Shaping a minibinder against MraW

The starting design is a 94-residue minibinder that lays its first strand alongside a strand of the bacterial S-adenosyl-methyltransferase MraW. All structures and outcomes here are model predictions, and real binding may differ.

Target sequence: MFQALRIAVNDEIENLKISLPLAAQLLLPGGRMLVITFHSLEDKVVKDFGRDVRSLMKAVYKKPIIPSNEEVEENNRARSAKMRVFEKI

Starting binder: DDDLRIRTLVIVDLNAEDVVVIVNLLSDGGFAPFALKLDLGSGSATTEDDPDGDLTVRVTATRDDPNVLDITIEVTDDDGDEILLRVLVRIDAQ

This is the structural model for those sequences.
């Protein structure tokens, strides 16, 4: 039902900075958002976002989660992937 | 010459039945993020969108294990070039 949300942005970092607050607005208390990034620059944006929204959301893990060997074997790009999990307070 | 790539995935677990997946694409044209909602009431769902006729984004999500979310993302352009990404996400580590 929910159609694709489109924001015309020429910069992938700006896409991420816009997407994170939108995802956070969708959450209900106790809901979780999982962010998977494939570059350290994107990971830094996610980390800073989590710090900026500490009053609204908590990081479920202190450190990013690295993909399993199964994920890496199925998709080579997953080797660079990091995942952070936030829970709406 | 890979102009189309997935840069980030944002997976929003709204409740036990609903998941929103936001796919941020890397492109020369600056494609907008896609947000696709999946209703997992029967344990799995597939949805797709073709917002400008040039790309098809298909997302399949399965939650057979309430603590594991299995997401497949397929992006196909008009030329038949495709990206396939499968992510297994364990979402209950407290």
């Amino acid at each position: 039902m929910f159609q694709a949300l489109r924001i015309a942005v020429n910069d992938e970092i700006e896409n991420l900075k816009i997407s994170l607050p939108l995802a956070a607005q969708l959450l209900l208390p106790g809901g979780r958002m999982l962010v998977i990034t494939f570059h350290s620059l994107e990971d830094k944006v996610v980390k800073d976002f989590g710090r900026d929204v500490r009053s609204l959301m908590k990081a479920v893990y202190k450190k990013p989660i690295i993909p399993s060997n199964e994920e890496v074997e199925e998709n080579n790009r997953a080797r660079s992937a990091k995942m952070r999990v936030f829970e709406k307070i | 010459d890979d102009d189309l790539r997935i840069r980030t995935l944002v997976i929003v677990d709204l409740n036990a039945e609903d998941v929103v997946v936001i796919v941020n694409l890397l492109s020369d044209g600056g494609f907008a993020p896609f947000a696709l909602k999946l209703d997992l009431g029967s344990g799995s769902a597939t949805t797709e969108d073709d917002p400008d006729g040039d790309l098809t984004v298909r997302v399949t999500a399965t939650r057979d294990d309430p603590n594991v979310l299995d997401i497949t993302i397929e992006v196909t352009d008009d030329d038949g070039d495709e990206i396939l990404l499968r992510v297994l996400v364990r979402i209950d580590a407290q």

The binder's Leu9 and Ile11 form backbone hydrogen bonds with target Ile36 and Leu34, while its Arg7 makes salt bridges to target Glu12 and Glu42. Each round mutates the template, the best binder so far.

What does R7K/V89L do? By the model, binding is about as likely as before, and the template stays. Besides Arg7, this replaces strand 7's Val89, which rests on target Leu34 and Met83. Both mutations are conservative, but the variant's pose is too uncertain to interpret.

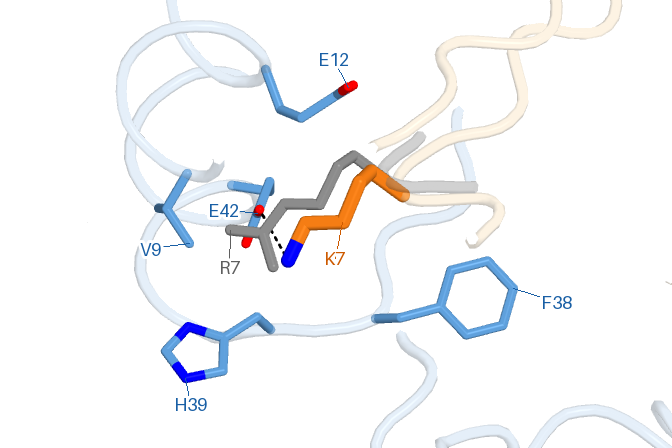
R7K near target Glu12, His39 and Glu42, with the old side chain gray, the new one orange and target residues blue. Here and below, any dashes link polar atoms that lie close in one sampled model; a bond that most other predictions lack is treated as absent in the text.

How does K37V/L88H fare? The predicted chance of binding hardly moves, so neither is kept. In strand 3, valine gives up lysine's contact with target Phe2, while position 88 in strand 7 only grazes target Glu70 either way.

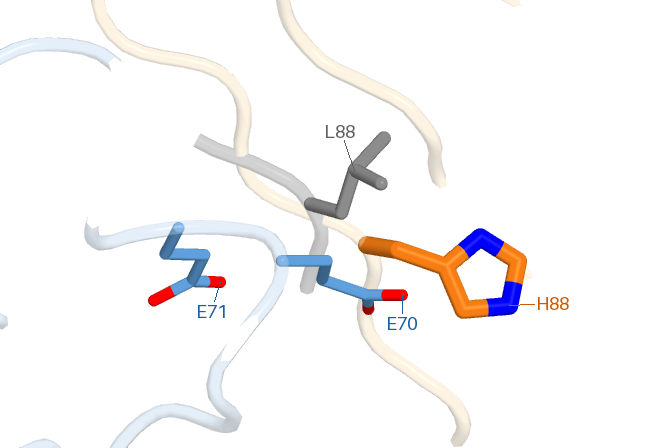
L88H beside target Glu70 and Glu71.

What about D92P, in the binder's tail? The model finds it more likely to bind, and it becomes the template. Aspartate merely brushes target Arg32 and Tyr61. Proline nestles against both and Val60, and its backbone hydrogen-bonds to Arg32. Its rigid ring may steady the tail.

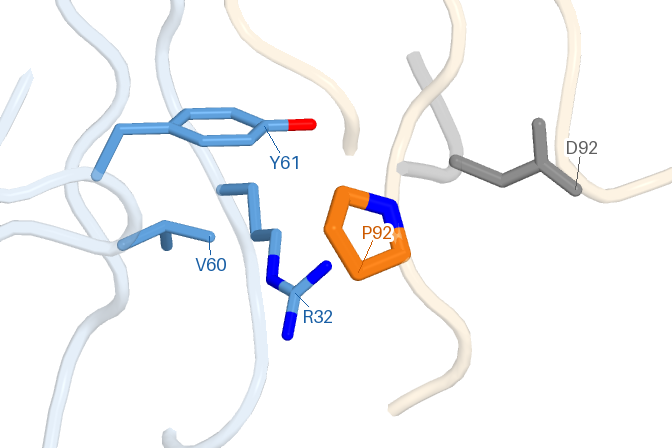
D92P with target Arg32, Val60 and Tyr61.

What follows from L14V, in the loop after strand 1? Binding becomes more likely in the model, so valine is carried forward. Leucine leans on target Leu26, whereas valine lies against Arg32 and Leu34 and pairs its backbone with Arg32. The shorter side chain seems to let the loop follow the target's strand.

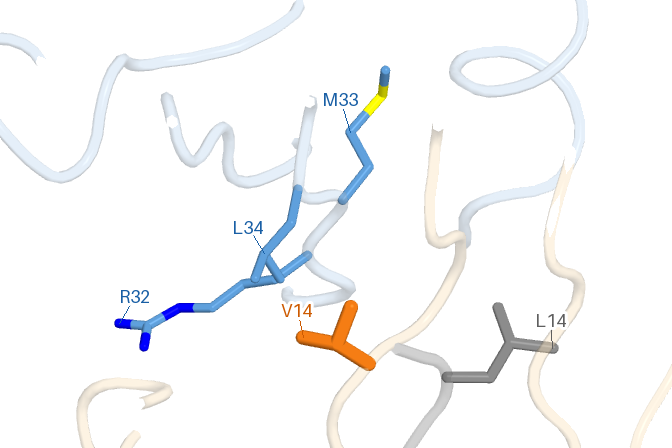
L14V near target Arg32 and Leu34, with the old binder overlaid on the new pose.

How does the tail respond to A93F? This variant is far less likely to bind, by the model, and is dropped. Alanine has no stable partner, while phenylalanine reaches target Arg32. The pose shifts, however: binder Val14 loses Arg32 and binder Asp13 loses Leu27. The ring may compete with the loop for space.

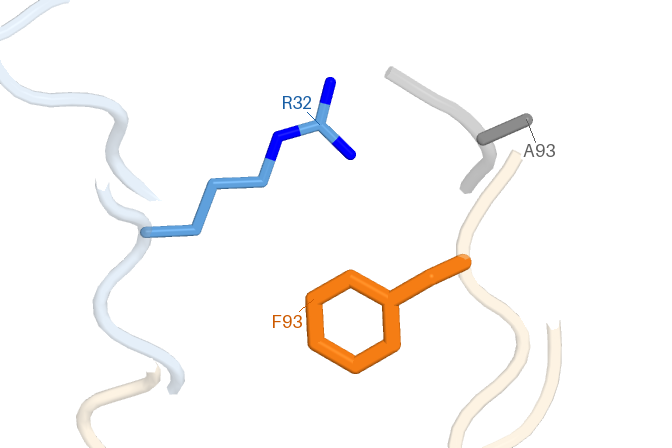
A93F beside target Arg32.

And L25H, in strand 2? Predicted binding is much less likely, so leucine stays. It only skims target Glu12, and histidine has no lasting contact, yet the pose moves and the same loop contacts disappear. Leucine may matter mainly to the binder's own fold.

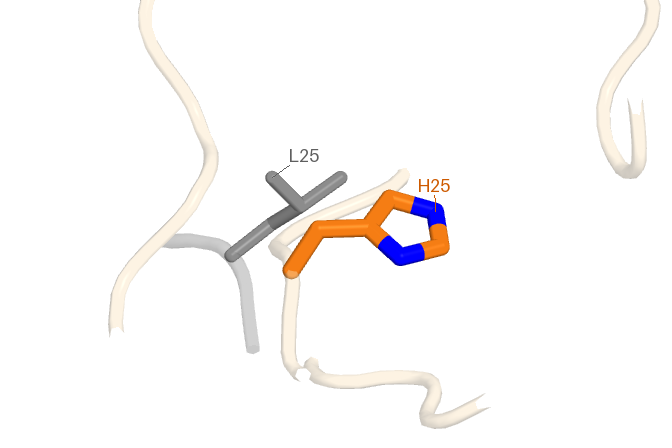
L25H, with no target residue close enough to draw.

Where does I11V lead? The model rates it far less likely to bind, and it is discarded. Both strand 1 residues touch target Leu34 and pair with its backbone, so local contacts do not explain the drop. Further along, binder Asp13 and Val14 again lose contacts with target Leu27 and Arg32.

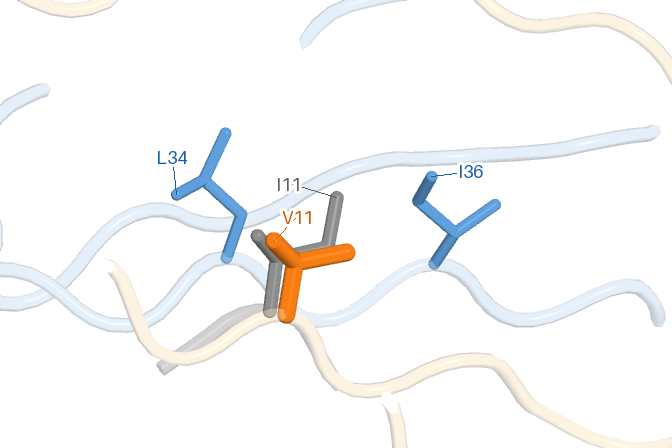
I11V with target Leu34 and Ile36.

What happens next door with V10I? It is more likely to bind, by the model, and joins the template. Valine touches only target Val35, while isoleucine also reaches helix residues Ser19 and Leu20. The extra carbon probably fills a largely nonpolar space between strand and helix.

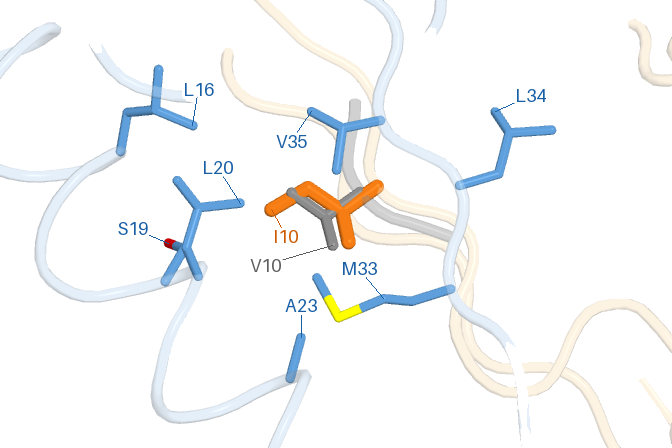
V10I among target Ser19, Leu20 and Val35.

How does P33M/L84R turn out? The pair raises the predicted likelihood of binding, and both are kept. In strand 3, proline scarcely meets target Asn15. Methionine contacts target Ile7, Ile18 and Ser19 and, having the backbone NH that proline lacks, can pair fully with Ile7. In strand 7, position 84 trades packing on target Val72 for hydrogen bonds with Asn75. The pose also shifts, and neither mutation can be credited alone.

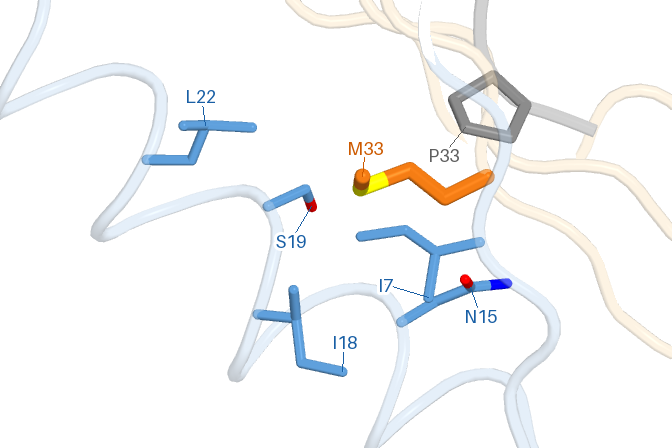
P33M with target Ile7, Ile18 and Ser19.

What comes of I10L/A35L? The model judges binding more likely, making this the template. Position 10 keeps the same target partners. In strand 3, Leu35 retains alanine's contacts with target Phe2 and Leu5 and adds Leu22, while binder Asp13 gains Leu27 and Leu28. Fuller hydrophobic packing may help, though the two mutations are not separated.

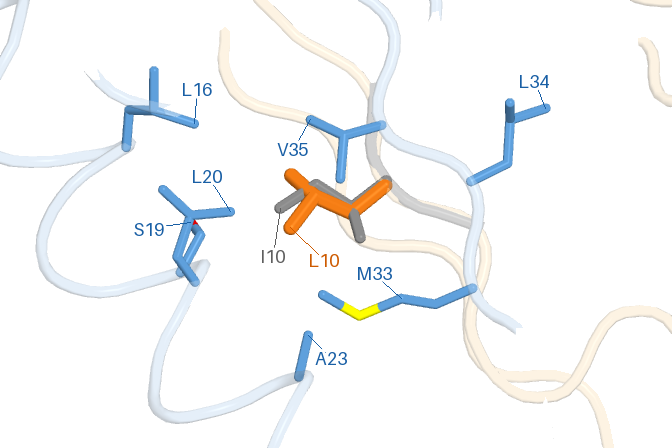
I10L among target Ser19, Leu20 and Val35.

What is the effect of R7E/L88Q? By the model, this binder is less likely to bind, so the template stands. Arginine's salt bridge to target Glu42 gives way to a negative charge near both Glu12 and Glu42. Gln88 also loses leucine's packing and backbone pairing with target Glu71. Either change could be responsible.

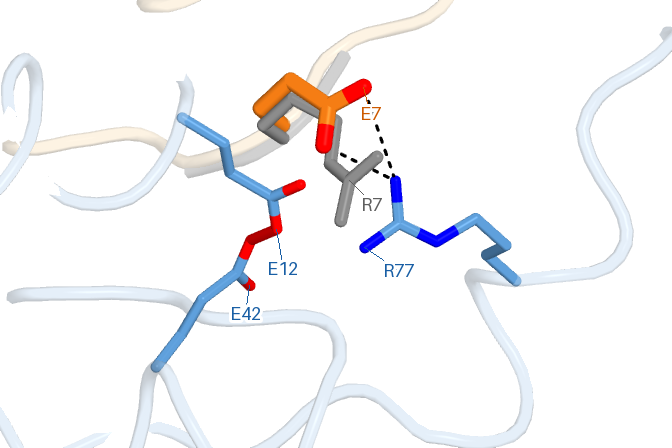
R7E near target Glu12 and Glu42.

What does D13E/A32L bring? Binding is predicted to be less likely, and both are set aside. Glu13 keeps the backbone bond to target Arg32 but loses aspartate's contacts with Leu27 and Leu28, perhaps because it is too long. In strand 3, position 32 loses its backbone hydrogen bond to target Asn15, which may also contribute.

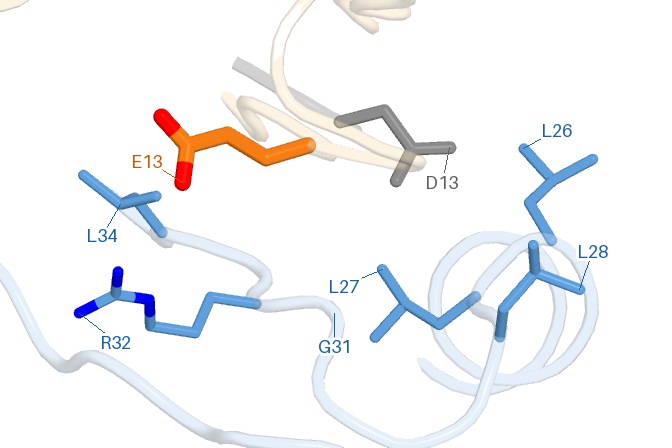
D13E near target Leu27, Leu28 and Arg32.

How does strand 2 take N24Y? The model considers it less likely to bind, so asparagine remains. Asparagine touches target Asn15 and hydrogen-bonds to Ser19. Tyrosine keeps these partners and adds Glu12 and Leu16, but binder Thr8 loses target Thr37 and Glu42. The ring's gains apparently come at strand 1's expense.

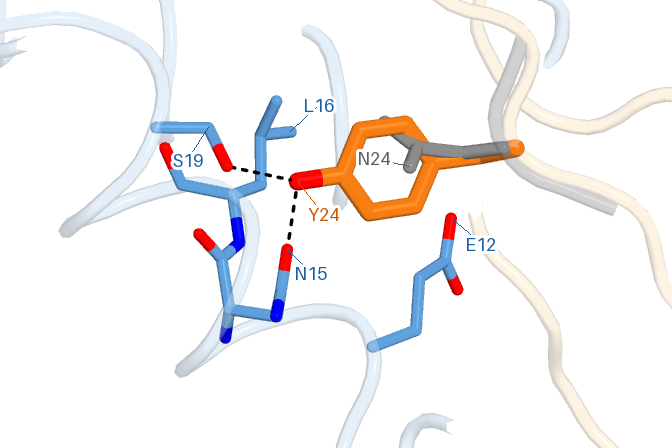
N24Y with target Glu12, Asn15, Leu16 and Ser19.

What about L10M? It lowers the modelled chance of binding and is not kept. Methionine meets the same target Ser19, Leu20 and Val35, so its partners offer no explanation. Its flexible, unbranched chain may fit less snugly than leucine.

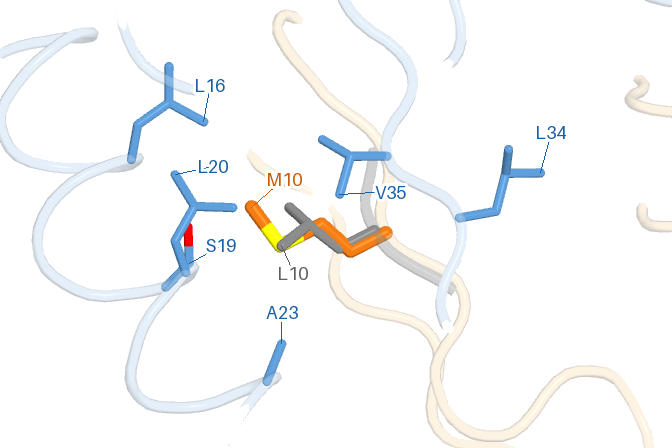
L10M among target Ser19, Leu20 and Val35.

And L10H/L25E? This pair is far less likely to bind, by the model, and is rejected. His10 adds a hydrogen bond to target Ser19 and contact with Ala23, but puts a polar ring in greasy surroundings. Glu25 loses leucine's faint touch on target Asn15. Since replacing Leu25 alone is also costly, His10 cannot be singled out.

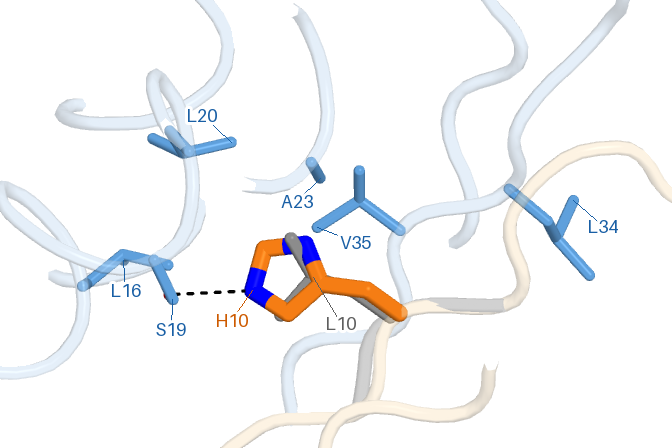
L10H near target Ser19, Leu20, Ala23 and Val35.

What does V14M do to the loop? The model makes binding much less likely, so valine stays. Methionine abandons the packing and backbone bond with target Arg32 and settles on Leu26, as the original leucine does. Both longer side chains seem to draw the loop off the target's strand.

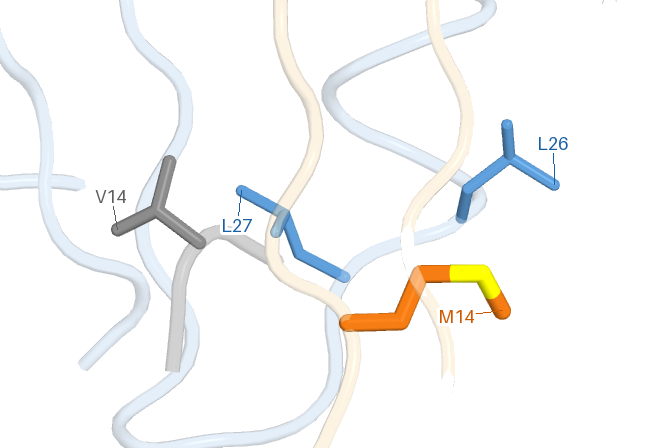
V14M near target Leu26 and Leu27, with the old binder overlaid on the new pose.

The best design overall carries V10L/L14V/P33M/A35L/L84R/D92P. By the model, it is far more likely to bind than the start, and its interface is confidently predicted.

Final binder: DDDLRIRTLLIVDVNAEDVVVIVNLLSDGGFAMFLLKLDLGSGSATTEDDPDGDLTVRVTATRDDPNVLDITIEVTDDDGDEIRLRVLVRIPAQ

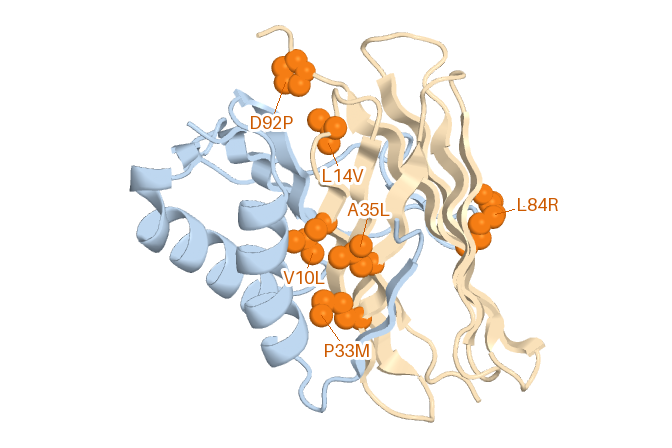
The final complex, with the target pale blue, the binder pale orange and side chains that differ from the start as orange spheres.

The predictions favor a binder that pairs backbones with this target in three places: strand 1 and its loop along target Arg32 to Ile36, strand 3 along Gln3 to Ile7, and strand 7 along Glu71 to Asn75. On the binder, they favor a branched hydrophobe at 10, isoleucine at 11, compact valine at 14 and proline at 92. With less certainty, because these are tested in pairs, they favor a positive charge at 7, aspartate at 13, larger nonpolar side chains at 33 and 35, and arginine at 84. They disfavor polar replacements for Leu25, long side chains at 14, aromatic rings at 24 and 93, and probably an acid facing target Glu12 and Glu42.